# Minibinder design against a Bacillota RyR domain-containing protein

The target is a RyR domain-containing protein from Bacillota, and the sequence used here may be just one domain of it.

Target sequence: MKYTPNPMQTNDITLSDDLVALTELIAANVHDVWAAGRIKEGWTYGEVKDTEKKTTPCLVPYDELPESEKEYDRNTAIETLKLITKLGYKITRKDIEA

The site is mostly helical. It combines nonpolar residues (Val20, Ala21, Leu22, Leu25, Ala28) with acidic ones (Asp17, Asp18, Glu24, Asp32, Asp63), and includes Arg74 and a loop residue, Arg93. The binder has 86 residues and faces the site with its third and fourth helices.

Starting design: SEERLAELLLEMLANAEDKEKVKEIAKEFAREAKRLYGGGPELDRYLRLFYRGALRVKERKGRIPTPEELRRYVRIFRDAYRAAQQ

All structures and binding outcomes below come from prediction, and none has been measured. Each trial is made on the current lead and compared with it, beginning with the starting design.

## Trial 1: Positions 52 and 61

The replacements are arginine 52 to tyrosine and lysine 61 to asparagine. Arg52 lies against target Glu24 and forms a salt bridge with Asp63, while Lys61 pairs with target Asp17. Predicted binding is unchanged, and the lead stays. Tyr52 keeps the Glu24 contact without the salt bridge, and Asn61 hydrogen-bonds to Asp17. The two effects may be small or may cancel.

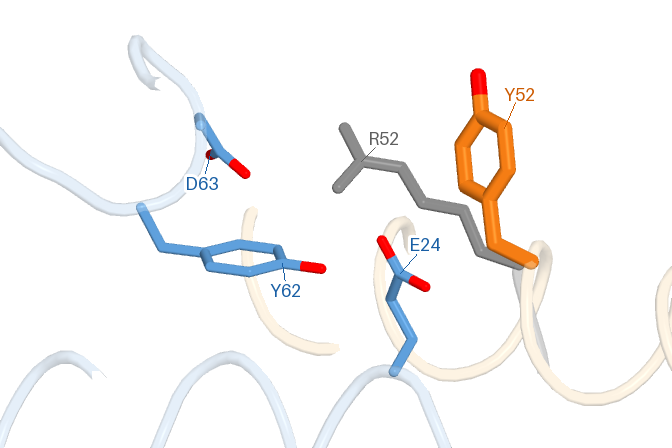
Arginine 52 to tyrosine near Glu24, Tyr62 and Asp63, with the old side chain gray, the new one orange and target residues blue. These views use one predicted model apiece and draw its polar contacts as dashes; a bond that most other predictions lack is treated as absent in the text.

## Trial 2: Positions 56 and 57

This trial changes arginine 56 to leucine and valine 57 to asparagine. In helix 3, Arg56 rests on target Val20 and Thr23, near the similarly charged Arg74, and Val57 covers Asp17, Val20 and Ala21. The variant ranks lower and cannot be placed reliably on the target. A polar amide may suit Val57's largely nonpolar patch poorly, though either replacement could be responsible.

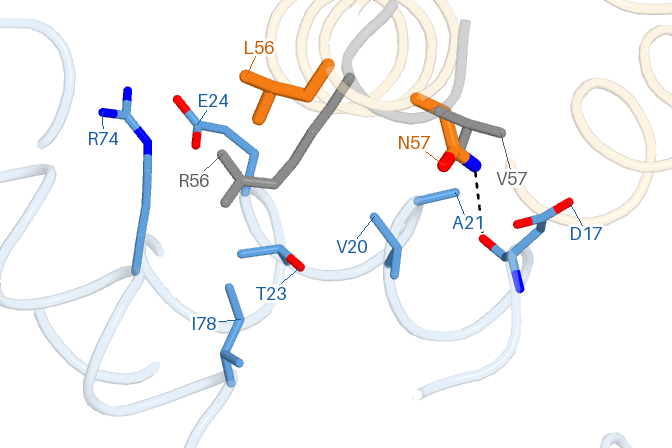
Arginine 56 to leucine and valine 57 to asparagine, with target Asp17, Val20, Ala21, Thr23 and Arg74.

## Trial 3: Position 72

Arginine 72 to phenylalanine alters a helix 4 residue that lies along target Asp18 and forms a salt bridge with it. The replacement is predicted to diminish binding. No dependable complex emerges, plausibly because an uncharged ring cannot pair with the carboxylate.

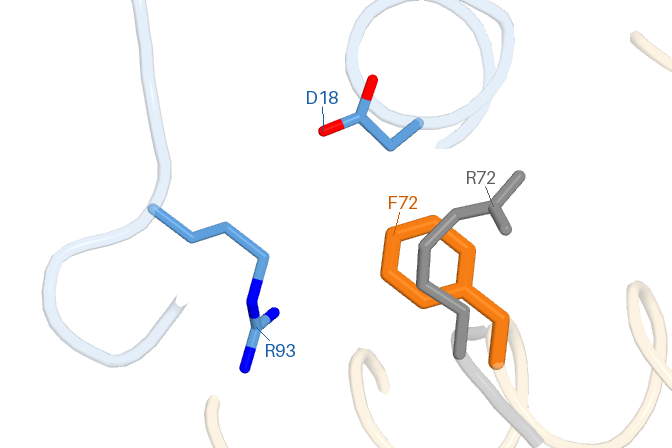
Arginine 72 to phenylalanine, with target Asp18 and Arg93.

## Trial 4: Position 53

Glycine 53 to alanine adds a methyl group where helix 3 just grazes target Val20, Ala21 and Glu24. By the model, the variant is far less likely to bind, and its placement is uncertain. The helices probably approach so closely here that only glycine fits.

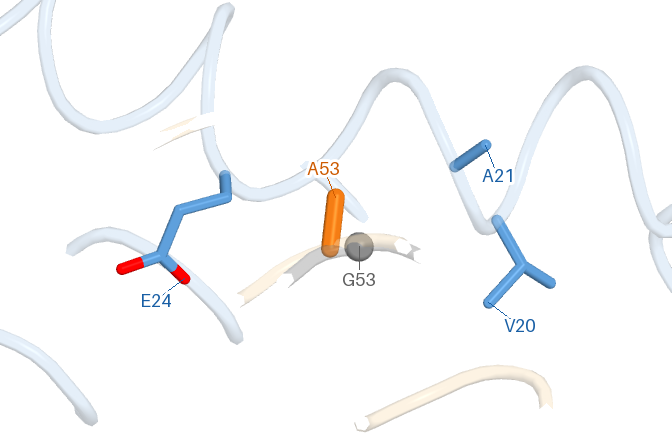
Glycine 53 to alanine, facing target Val20, Ala21 and Glu24.

## Trial 5: Positions 45 and 57

Arginine 45 to methionine is combined with valine 57 to glutamate. Arg45 forms a salt bridge with target Asp32, and Val57 sits on Asp17, Val20 and Ala21. Predicted binding is reduced, with no well-defined arrangement of the chains. Methionine cannot keep the ion pair, and glutamate would put a negative charge beside Asp17, so either could contribute.

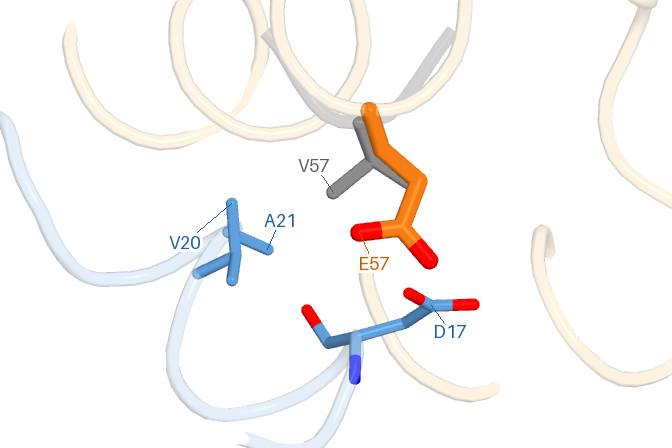
Valine 57 to glutamate, overlaid on the earlier design's pose, with target Asp17, Val20 and Ala21.

## Trial 6: Position 57

Valine 57 to alanine, on its own, shortens the side chain that meets target Asp17, Val20 and Ala21. The design ranks far lower, and the model finds no convincing way to dock it. Alanine is still nonpolar, which suggests that valine's branched bulk is needed to fill this space.

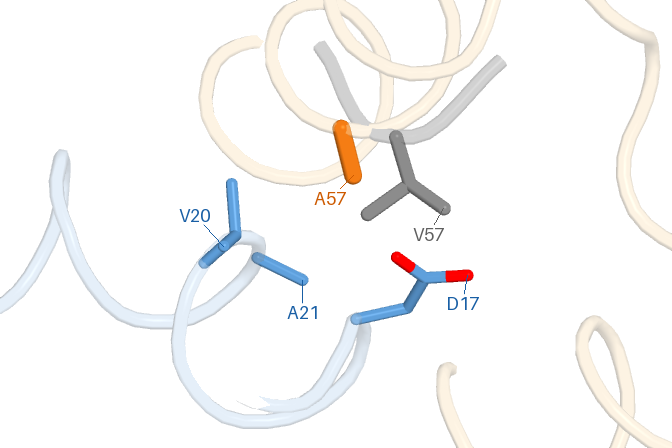
Valine 57 to alanine beside target Asp17, Val20 and Ala21.

## Trial 7: Position 73

Tyrosine 73 to phenylalanine removes the hydroxyl from a helix 4 ring that only brushes target Asp17 and Asp18. The variant ranks about level with the current lead and is not kept. Phe73 settles against Ala21, and the hydroxyl appears to matter little.

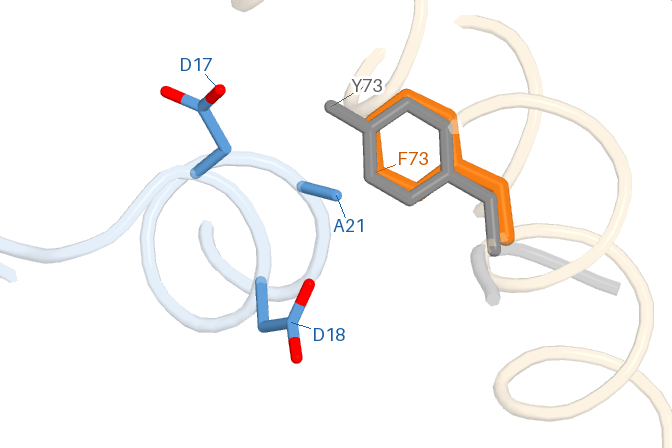
Tyrosine 73 to phenylalanine, with target Asp17, Asp18 and Ala21.

## Trial 8: Position 61

Lysine 61 to alanine replaces a helix 3 residue that touches target Asp17 and pairs with its charge. This is predicted to diminish binding. Ala61 makes no lasting contact with the target, although binder Tyr73 gains one with Ala21. The likely cost is the loss of a polar partner for Asp17.

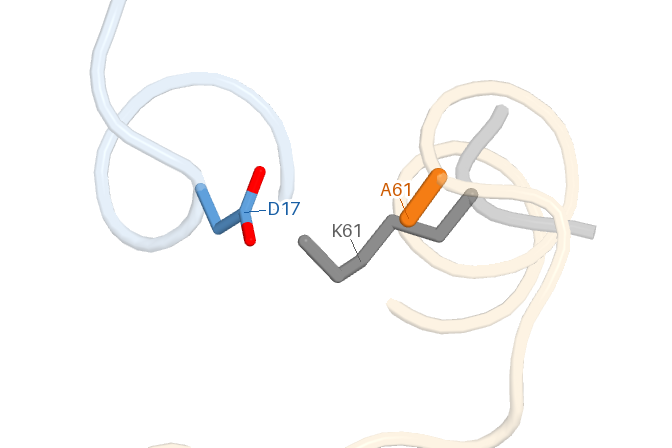
Lysine 61 to alanine near target Asp17.

## Trial 9: Position 56

Arginine 56 to tryptophan puts a large ring where the binder meets target Val20 and Thr23, close to Arg74. Predicted binding is greatly reduced, and the binder's position becomes unclear. The replacement removes a like-charge pairing, but a rigid indole may not fit where a flexible arginine does.

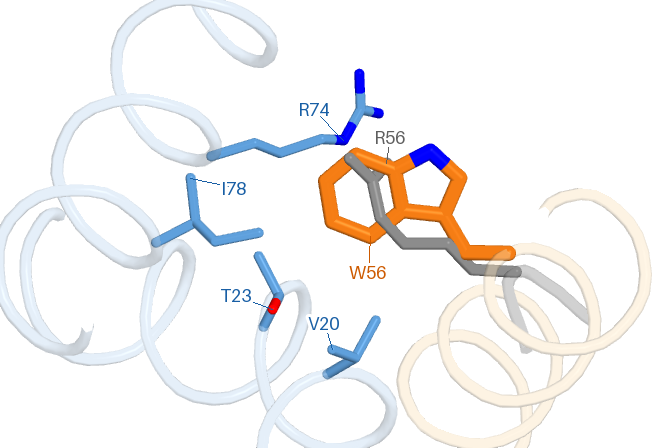
Arginine 56 to tryptophan, with target Val20, Thr23, Arg74 and Ile78.

## Trial 10: Positions 76 and 79

Helix 4 receives isoleucine 76 to tyrosine and aspartate 79 to tyrosine. Ile76 nestles against target Asp18 and Leu22, and Asp79 forms a salt bridge with Arg93. The pair ranks lower and yields no trustworthy complex. Crowding at position 76, the lost charge at 79, or both could explain this.

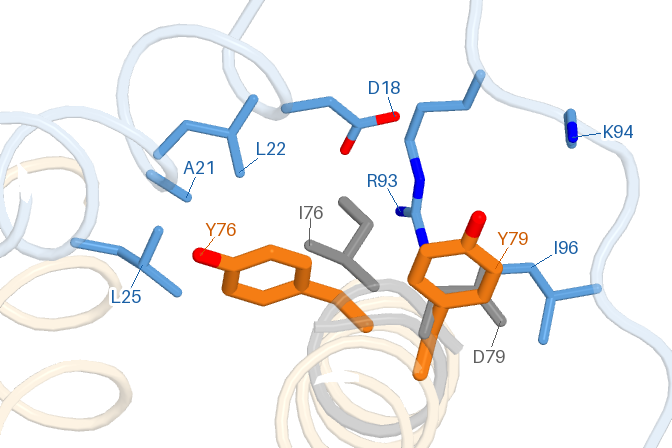
Isoleucine 76 to tyrosine and aspartate 79 to tyrosine, with target Asp18, Leu22, Leu25 and Arg93.

## Trial 11: Position 61

Lysine 61 to asparagine is now tried alone, at the residue that forms a salt bridge with target Asp17. Predicted binding is improved, and this design becomes the current lead. Asn61 hydrogen-bonds to Asp17, and binder Arg56 no longer sits close to target Arg74. A short amide may hold the aspartate with less loss of flexibility than lysine. The result also suggests that Tyr52 offset this gain in trial 1.

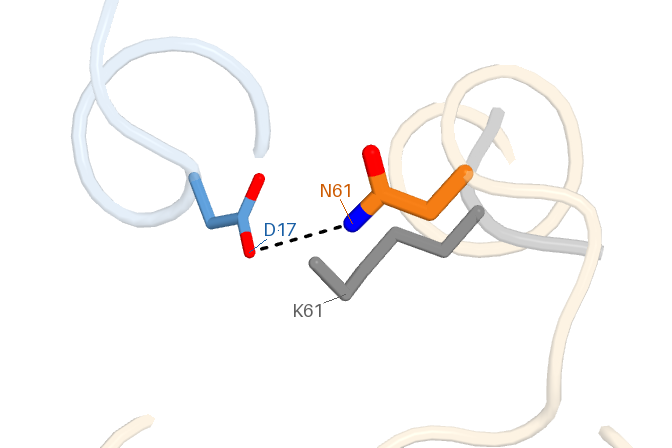
Lysine 61 to asparagine next to target Asp17.

## Trial 12: Positions 61 and 69

The replacements are asparagine 61 to serine and glutamate 69 to lysine. Asn61 hydrogen-bonds to target Asp17, while Glu69 holds a like charge near that same residue. The model rates this variant less likely to bind. Lys69 forms a salt bridge with Asp17, but Ser61 has no steady hold on the target. In helix 4, Tyr73 gains contacts with target Asp18 and Ala21, and Ile76 loses Asp18. Serine may be too short, as alanine seems to be, though the two replacements cannot be separated.

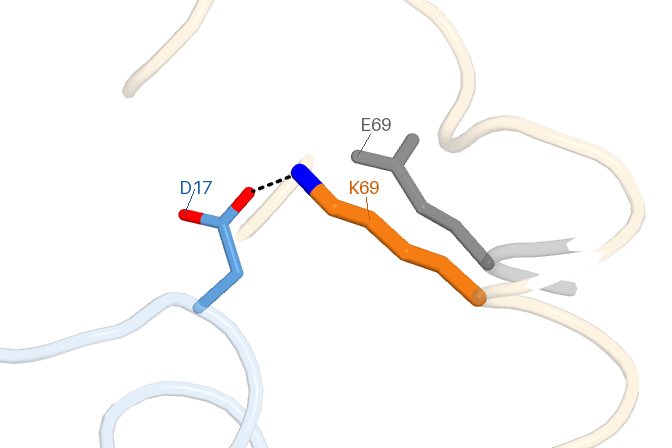
Glutamate 69 to lysine beside target Asp17.

## Trial 13: Position 56

Arginine 56 to tryptophan is applied to the lead carrying Asn61, in which Arg56 touches target Val20 and Thr23. The variant ranks far lower, with no reliable docking. Agreement with trial 9 supports the idea that the ring fits this spot poorly.

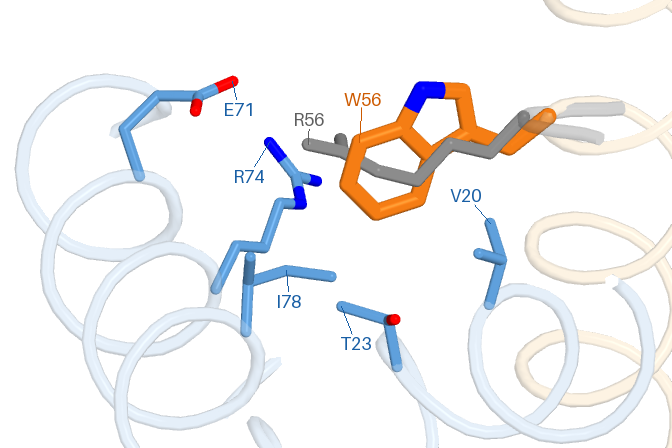
Arginine 56 to tryptophan, with target Val20, Thr23, Glu71 and Arg74.

## Trial 14: Positions 49 and 57

Leucine 49 to arginine comes with valine 57 to lysine. Leu49 sits among target Glu24, Leu25, Ala28 and Tyr62, and Val57 lies over Asp17, Val20 and Ala21. Together they are predicted to diminish binding sharply, leaving the complex ill-defined. Despite the nearby acids, long charged side chains probably suit these largely nonpolar patches poorly. The share of each is unknown.

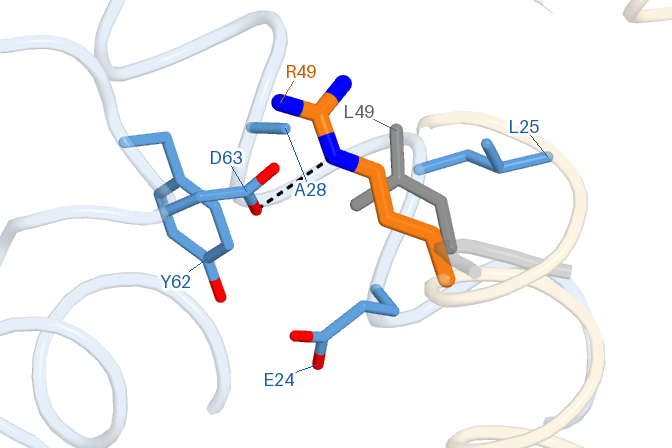
Leucine 49 to arginine among target Glu24, Leu25, Ala28, Tyr62 and Asp63.

## Trial 15: Positions 29 and 54

This trial changes phenylalanine 29 to leucine and alanine 54 to leucine. Phe29, in helix 2, has no regular contact with the target, and Ala54, in helix 3, only skims target Ala21. The design ranks far higher and becomes the current lead.

Leu29 stays off the target, and Leu54 still just skims Ala21. Binder Tyr73 gains a contact with target Asp17, Arg52 loses a salt bridge with Glu24, and Arg56 leaves Val20 and nears Arg74 again. These shifts do not explain the gain. The pair may repack the binder's interior and steady its helices, but neither replacement can be credited alone.

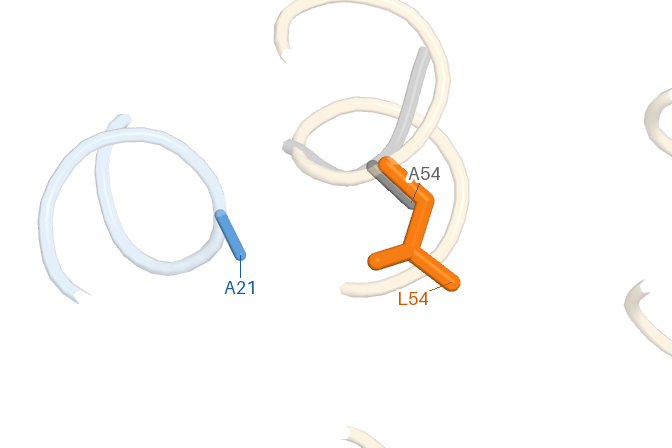
Alanine 54 to leucine near target Ala21.

## Trial 16: Position 76

Isoleucine 76 to valine trims a side chain that now touches target Asp18, Leu22 and Arg93. Predicted binding is essentially unchanged, so Ile76 stays. Val76 keeps the same partners, and binder Phe50 gains contacts with target Ala21 and Leu22. Either branched side chain seems adequate.

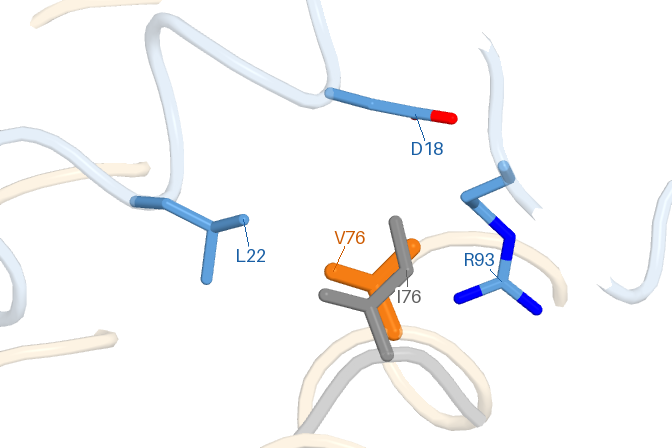
Isoleucine 76 to valine, with target Asp18, Leu22 and Arg93.

## Final design

The best design comes from trial 15 and carries lysine 61 to asparagine, phenylalanine 29 to leucine and alanine 54 to leucine. It ranks far higher than the starting design, and its interface is predicted with confidence.

Final sequence: SEERLAELLLEMLANAEDKEKVKEIAKELAREAKRLYGGGPELDRYLRLFYRGLLRVKERNGRIPTPEELRRYVRIFRDAYRAAQQ

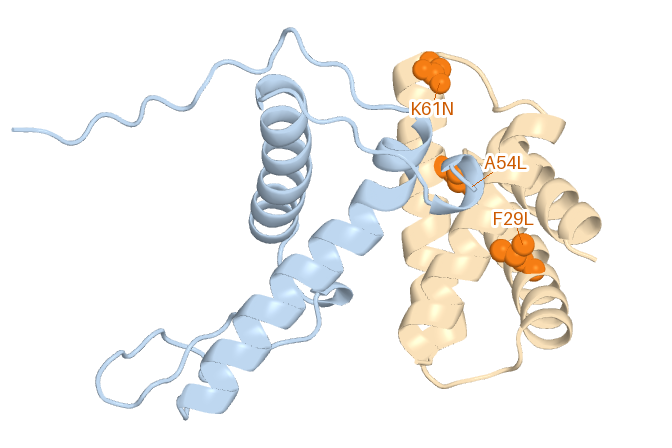
The final complex, with the target pale blue, the binder pale orange and side chains that differ from the start as orange spheres.

## What the target wants from a binder

The predictions favor a close-fitting helix 3, with glycine at 53 and valine at 57 against target Val20 and Ala21. Binder Leu49 and Tyr46 extend this surface over target Leu25, and isoleucine or valine at 76 covers Leu22. Behind the interface, leucines at 29 and 54 are favored as a pair.

Around these contacts, the model prefers Asn61 to hydrogen-bond with target Asp17, Arg72 to pair with Asp18, and arginine over tryptophan at 56. The lead also keeps salt bridges from binder Arg45 to Asp32, Arg48 and Arg52 to Asp63, Arg60 to Asp17, and Asp79 to Arg93, though none is tested alone.

The predictions argue against even a methyl at 53, alanine at 57 or 61, tryptophan at 56 and phenylalanine at 72. Polar or charged residues at 57, arginine at 49 and tyrosines at 76 and 79 also look unfavorable, though that evidence comes only from paired replacements.